A nanobody interface with a bacterial KTSC domain protein

The target is a bacterial KTSC domain-containing protein. The site is a largely helical surface, together with neighbouring loop residues and a small part of a strand.

Target sequence: MRFEDVYFSKEDRYSIGLETDSGRYYISIPVSNGLVDYEEYYAIDTEQYKLFLGNKSAAIPFVEACRRHEHDDLLIQKPGTNRGTPV

Starting nanobody sequence: QVQLVESGGGMVQPGGSLRLSCAASGFTFSDSFMSWVRRAPGKGPEWVSTITSRRSTPYYADSVKGRFTISRDNAKNTLYLQMNSLKPEDTALYYCARLDFTGPGGDDFDHWGQGTQVTVSS

Computed backbone of the complex, before any changes:
Amino acid sequence: MRFEDVYFSKEDRYSIGLETDSGRYYISIPVSNGLVDYEEYYAIDTEQYKLFLGNKSAAIPFVEACRRHEHDDLLIQKPGTNRGTPV
Amino acid sequence: QVQLVESGGGMVQPGGSLRLSCAASGFTFSDSFMSWVRRAPGKGPEWVSTITSRRSTPYYADSVKGRFTISRDNAKNTLYLQMNSLKPEDTALYYCARLDFTGPGGDDFDHWGQGTQVTVSS
């Protein structure tokens, strides 16, 4: 898997990009489990990709829902047994 | 020439309903993401809702979720906002806006109308 960010929001701590091996678009958030910091990648479709790049206010509710684990069905990489928390 | 013309505003009591319309012309409406943005007295613009082009998938600000419904009629080139359970804090000038995709990382609206006033007061 190769995750390539197109956009990074420092203030709201999320990224938007393309997973180049599969061609899937994503939003990602940083997480930490106390041992490592890593990214959780949520698959989004083409309309969501265009929307979130052009309308960051619309991205914020989606990102916050990801932080609440409300979009776990969209995770590109399933979490392990020691899942981190959003940072 | 892109034109967006809002209508349907007015005065209403708290708890009331209004339906806003936006007539669009001068571009391929069905290909555009369309938004409602509002500006309350003394405040900057606040994004309210966006509807996507093909799937017509609605997105809402948390402050209006569950009370407002955005919709579109691509055959009539018209955007709508159904506003229910209105509160005094919904008082604002409501703009119809077209989302521009040329600049990542912002709320990039390249065209909007003159707005329609919504006033929620006892």
């Amino acid at each position: 898997m190769r995750f390539e960010d197109v956009y990074f929001s420092k203030e709201d701590r999320y990224s938007i990009g393309l997973e180049t091996d599969s061609g899937r678009y994503y939003i990602s958030i940083p997480v930490s489990n106390g041992l490592v910091d890593y990214e959780e990648y949520y698959a989004i479709d083409t309309e969501q990709y265009k929307l979130f790049l052009g309308n960051k206010s619309a991205a914020i509710p989606f990102v916050e829902a990801c932080r609440r684990h409300e979009h776990d069905d969209l995770l590109i990489q399933k979490p392990g047994t020691n899942r981190g928390t959003p940072v | 020439q892109v034109q967006l013309v809002e209508s349907g505003g007015g005065m209403v009591q708290p708890g009331g309903s209004l339906r806003l319309s936006c007539a669009a012309s001068g571009f391929t409406f069905s290909d555009s993401f369309m938004s409602w943005v509002r500006r309350a007295p003394g405040k900057g613009p606040e994004w309210v809702s966006t509807i996507t082009s093909r799937r017509s998938t609605p997105y809402y600000a948390d402050s209006v979720k569950g009370r407002f419904t955005i919709s579109r009629d691509n055959a009539k080139n018209t955007l709508y906002l159904q506003m229910n359970s209105l509160k005094p804090e919904d008082t604002a000038l409501y703009y119809c806006a077209r989302l521009d995709f040329t600049g990542p990382g912002g709320d990039d609206f390249d065209h909007w109308g003159q707005g329609t006033q919504v006033t929620v007061s006892s």

Residues are numbered sequentially along each chain, not by an antibody convention. All structures here are predicted, and every binding outcome is computed from them rather than measured.

In the starting model, the binder's F33, in CDR1, lies against target E47, K50 and L51, while CDR2 reaches target D45, E47 and L51. The binder's W47, T50, L99 and D107 gather around target N55. Each variant is made from, and compared with, the best design so far, called the reference. Mutations always refer to the binder.

Predicted binding under F109L is greatly impaired. F109, in CDR3, only grazes target N55, yet the leucine variant cannot be placed reliably on the target. So slight a contact does not explain the loss; the ring may instead support the binder's own loop.

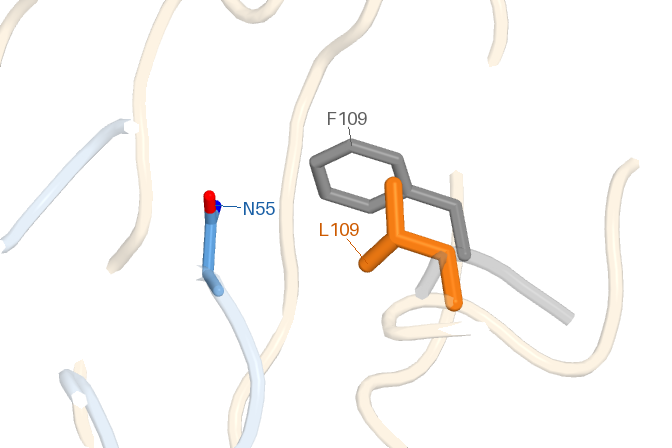
F109L beside target N55, with the old side chain in gray, the new one in orange and target residues in blue. The close-ups each come from a single predicted structure, whose polar contacts are dashed; the description keeps to bonds found in a majority of the models.

If G105R is made, binding is likely to be poorer. G105, in CDR3, lightly touches target L53 and K56, and with arginine the model finds no dependable binding mode. The loop may need the small size or backbone freedom of glycine.

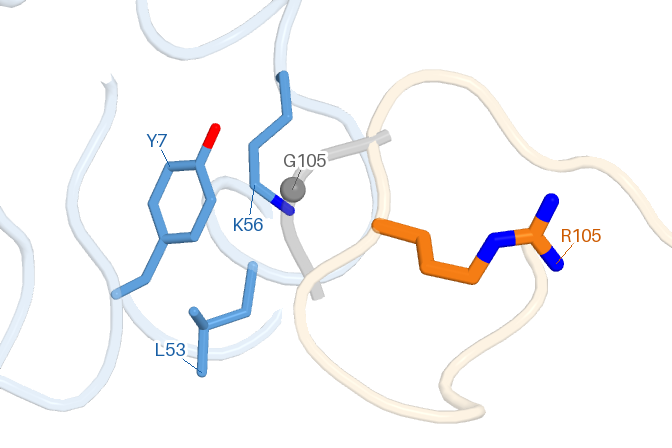
G105R with target Y7, L53 and K56.

Carrying F33W, the binder is predicted to bind far less well than the reference. Phenylalanine rests against target E47, K50 and L51, whereas tryptophan leaves the complex uncertain. The larger ring is plausibly too bulky for this space.

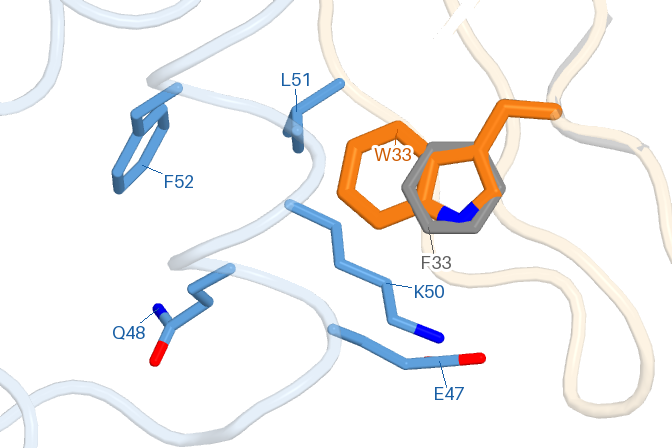
F33W, laid onto the reference pose, with target E47, Q48, K50, L51 and F52.

Modelled binding under F33V with D100Y is severely impaired, and no convincing complex emerges. Valine probably cannot span the surface that F33 covers, but D100, a CDR3 residue that just brushes target G54, changes too, so the loss cannot be assigned to either.

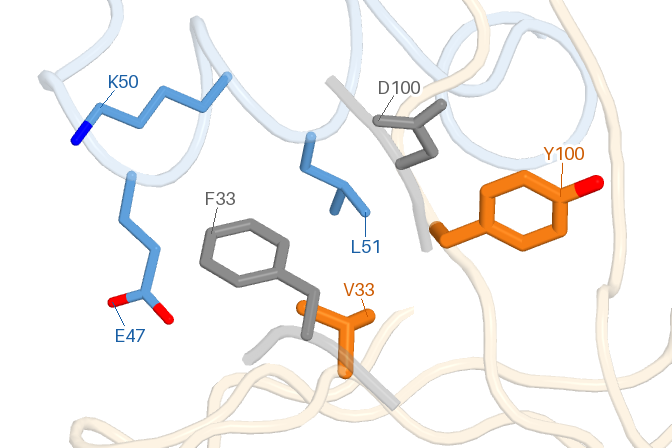
F33V and D100Y with target E47, K50 and L51.

If R55F is made, binding is likely to be comparable, and the reference stands. This CDR2 position loses its salt bridge to target D45 but keeps its packing and backbone hydrogen bond with target E47. The salt bridge therefore seems dispensable when those contacts survive.

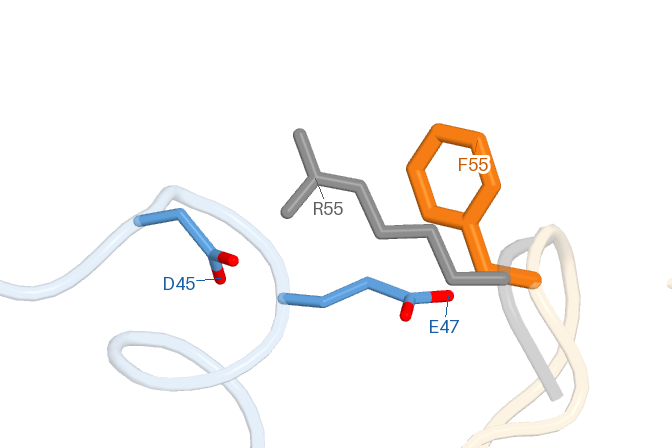
R55F with target D45 and E47.

With F101N and D107Y, both in CDR3, the binder is expected to bind much more weakly. In the reference, F101 leans on target K50, and D107 hydrogen-bonds to target N55 and S57 and to the backbone of K56 and S57. The variant has no reliable placement. Losing a nonpolar ring or crowding a compact polar network could each be responsible.

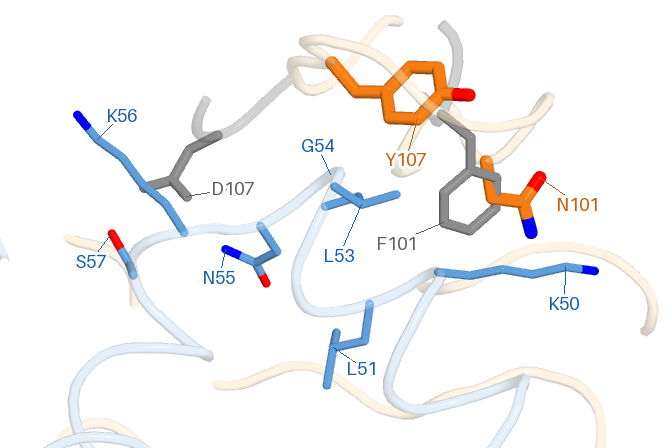
F101N and D107Y, laid onto the reference pose, with target K50, L51 and L53 through S57.

Predicted binding under G105W is impaired. The light contact of glycine with target L53 and K56 again gives way to an uncertain complex. Since arginine and tryptophan both do harm, bulk or backbone geometry is a likelier cause than charge.

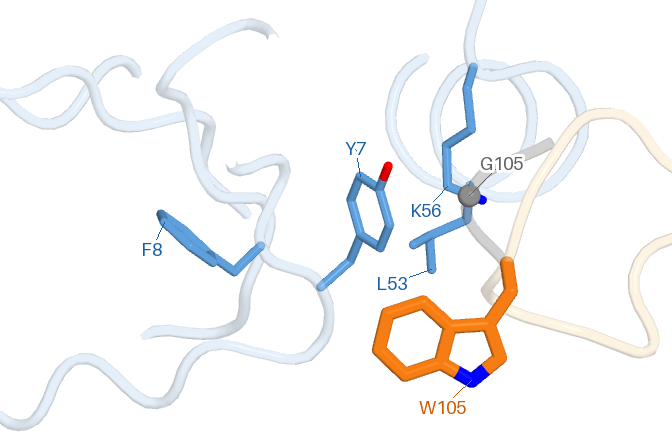
G105W with target Y7, F8, L53 and K56.

If R55E and Y59F are made together, binding is likely to be much poorer. The first puts an acid where arginine pairs with target D45; the second removes the hydroxyl from a CDR2 ring lying on target L51 and F52. Charge repulsion is plausible, but the variant has no trustworthy pose and neither mutation is tested alone.

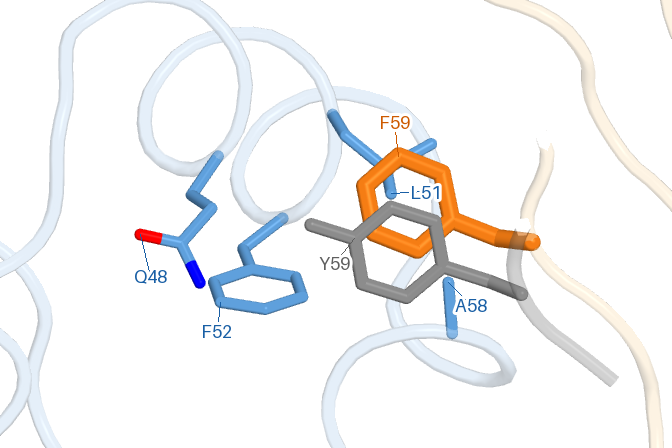
Y59F with target Q48, L51, F52 and A58.

Carrying D108N, the binder is greatly improved in predicted binding and becomes the reference. This CDR3 residue keeps its main-chain hydrogen bond to the backbone of target G54, while the binder's L99 gains packing against target L51. Asparagine is about the size of aspartate, so removing the charge may let the loop settle more favorably against the target.

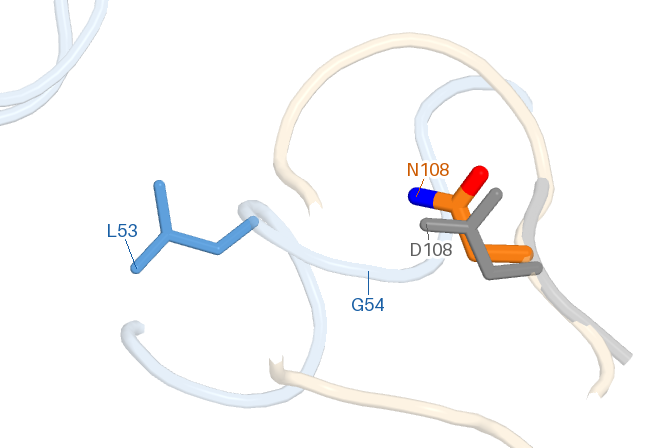
D108N with target L53 and G54.

Computed binding under R54E is improved, and the mutation is carried forward. Arginine at this CDR2 position scarcely meets target E47, whereas the glutamate residue forms a backbone hydrogen bond to it. Like charges now lie close together, so the gain may reflect a backbone fit that outweighs their repulsion.

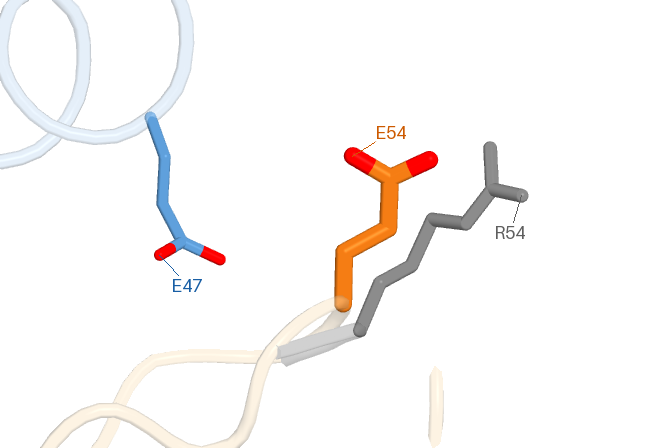
R54E with target E47.

If S56Y is made, binding is likely to be similar, and the mutation is not kept. S56, in CDR2, only skims target E47, and tyrosine finds no consistent partner, which suggests a peripheral position.

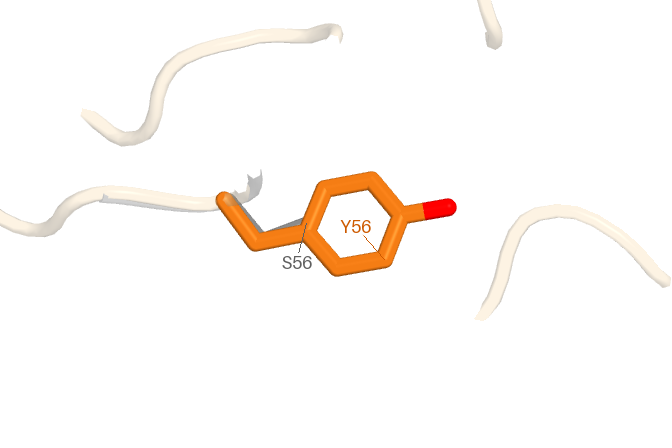
S56Y, with no target residue near enough to draw.

Carrying S53K, the binder falls far below the reference in predicted binding. Serine at this CDR2 position makes marginal contact with target E47, but lysine brings its positive charge near target K50, probably causing repulsion. The binder's L99 and P104 also lose their packing on target L51 and L53, respectively, although its Y59 gains contact with target F52.

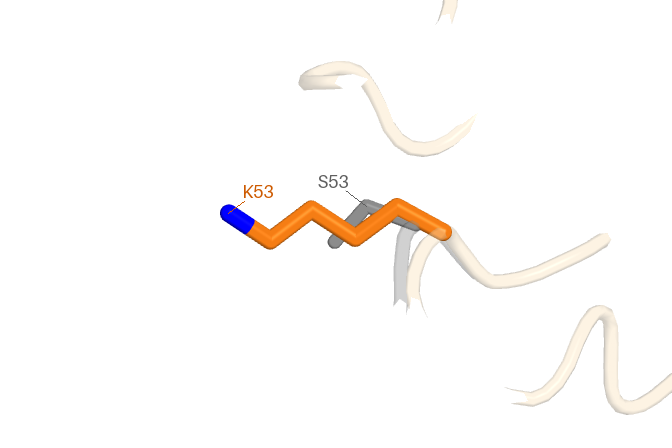
S53K, with no target residue near enough to draw.

Predicted binding under P104F is preserved, and the reference stays. Proline, in CDR3, sits on target Y7 and L53, and phenylalanine on target V6 and L53. One nonpolar contact apparently substitutes for another. A new hydrogen bond from the binder's N108 to the backbone of target G54 brings no clear net benefit.

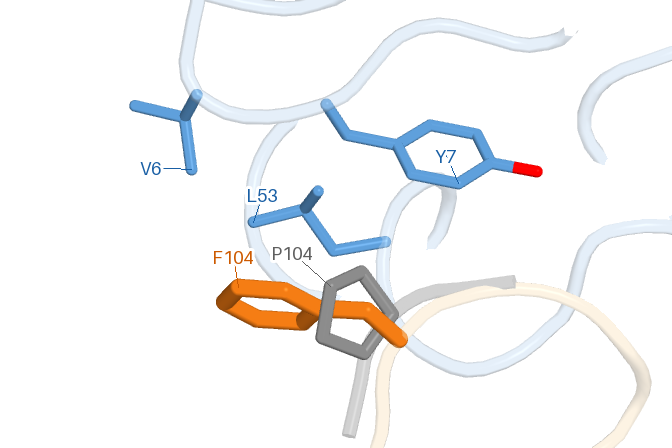
P104F with target V6, Y7 and L53.

If R55K and G103R are made together, binding is likely to be better, and both enter the reference. Lysine keeps the salt bridge to target D45 and the packing and backbone bond with target E47, but loses the salt bridge that arginine now makes to E47. The binder's S53 gains hydrogen bonds to that same glutamate, while its R103, in CDR3, only brushes target L53 and G54. A better-seated CDR2 may explain the gain, though neither mutation can be credited alone.

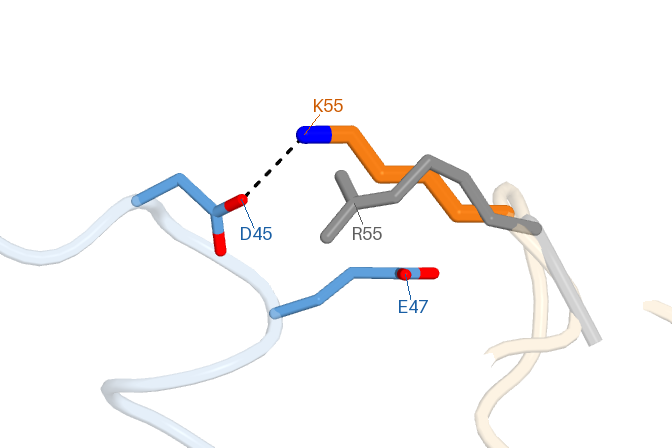
R55K with target D45 and E47.

With T50N and E54R, the binder is predicted to bind less well than the reference. Its position 50, in CDR2, still contacts target L51 but loses its hydrogen bond to target N55. Its position 54 keeps the backbone bond to target E47 and sheds the nearby like charge. The lost bond is a reasonable suspect, but E54R also reverses an earlier favorable mutation.

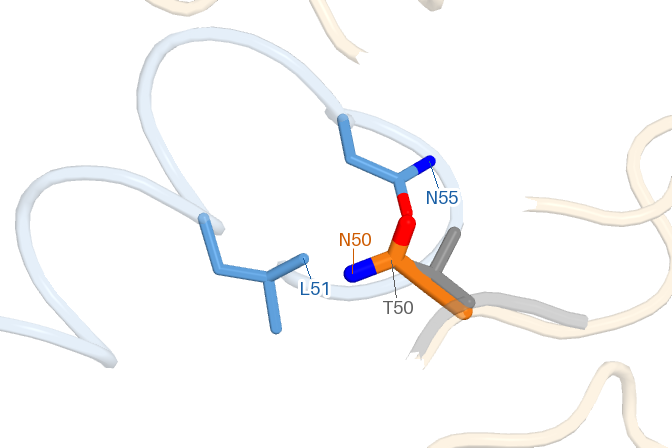
T50N with target L51 and N55.

Modelled binding under P104I is preserved, and proline is retained. Isoleucine covers the same target residues, Y7 and L53, with minor contact gains and losses elsewhere. Together with P104F, this suggests a position that accepts varied nonpolar shapes.

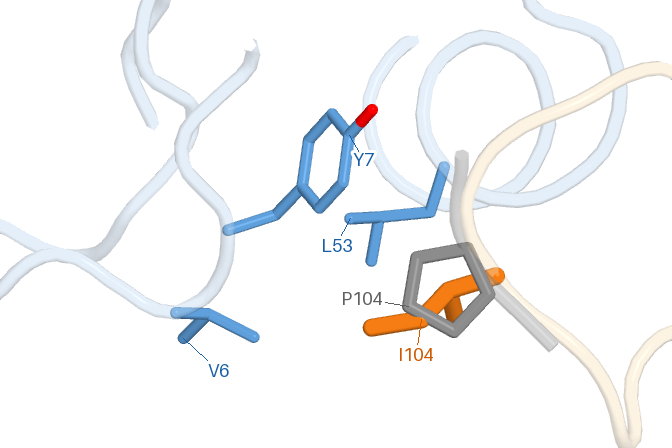
P104I with target V6, Y7 and L53.

If G106E and D107G are made, binding is likely to be far poorer. In CDR3, E106 trades a backbone bond with target K56 for a salt bridge, but also approaches the acidic target E11. G107 bonds to the backbone of target G54 in place of the whole aspartate network, and the binder's W47 and T50 lose their hydrogen bonds to target N55. The new salt bridge appears to be poor compensation.

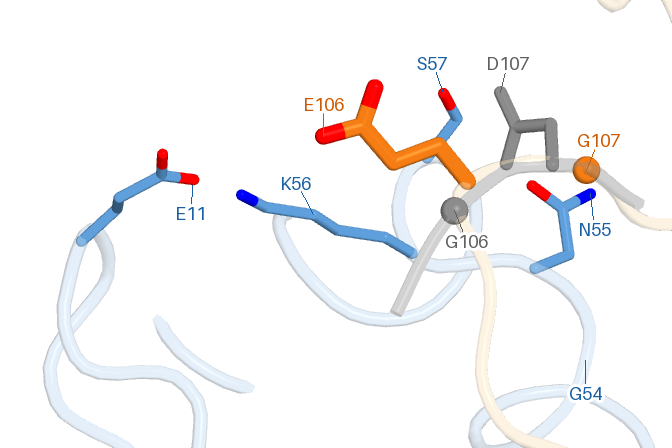
G106E and D107G with target E11, G54, N55, K56 and S57.

Carrying L99H and D107S, the binder is severely impaired in predicted binding. L99, in CDR3, fits against target L51, G54 and N55, whereas histidine hardly reaches the surface, and serine fails to reproduce the bonds of D107. The binder's W47 and T50 again lose their bonds to target N55. This recurrence suggests that D107 organizes the region, although it is never mutated alone.

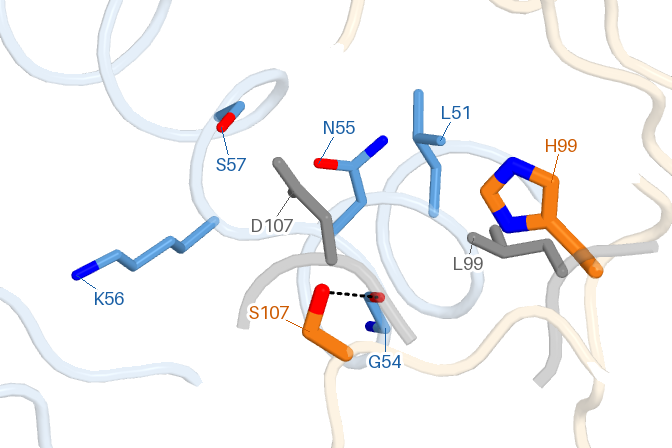
L99H and D107S with target L51, G54, N55, K56 and S57.

Predicted binding under S53G is preserved, and the reference is unchanged. Glycine gives up the hydrogen bonds to target E47, but the binder's E54 no longer lies close to that like charge, so the effects may cancel.

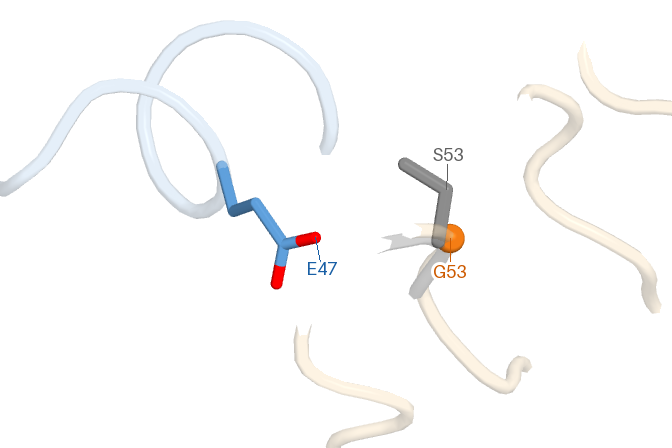
S53G with target E47.

The best design overall carries R54E, R55K, G103R and D108N. It has a confidently modelled interface and is predicted to bind far better than the starting nanobody.

Final sequence: QVQLVESGGGMVQPGGSLRLSCAASGFTFSDSFMSWVRRAPGKGPEWVSTITSEKSTPYYADSVKGRFTISRDNAKNTLYLQMNSLKPEDTALYYCARLDFTRPGGDNFDHWGQGTQVTVSS

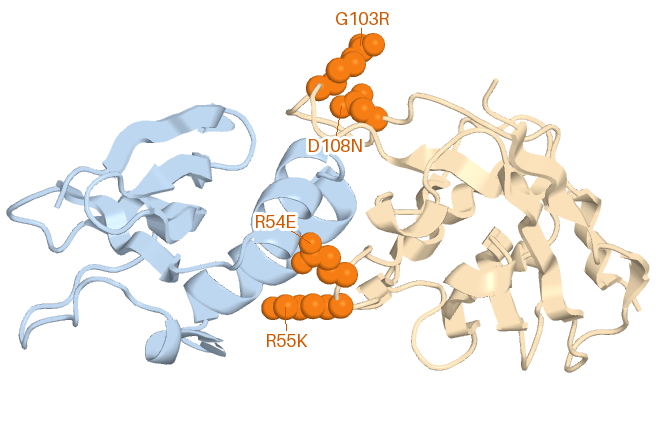
The final complex, with the target in pale blue, the binder in pale orange and the side chains that differ from the start as orange spheres.

The predictions favor a binder that surrounds target N55 with hydrogen bonds and covers the nearby helical surface with nonpolar side chains. On the binder, W47, T50 and D107 supply the bonds, while F33, Y59, L99 and F101 supply the packing. Within CDR3, the clearest gain comes from neutral asparagine in place of aspartate at 108. Glycine is favored at 105 and phenylalanine at 109, while 104 accepts proline, isoleucine or phenylalanine. In CDR2, the favored arrangement hydrogen-bonds to target E47, with threonine at 52, a small residue at 53 and glutamate at 54. Lysine at 55 is favored in combination with arginine at 103.

The predictions disfavor tryptophan at binder position 33, lysine at 53, bulky residues at 105 and leucine at 109. On the less direct evidence of paired mutations, they also argue against an acid at binder position 55 and against replacing D107 or otherwise disturbing the hydrogen bonds around target N55.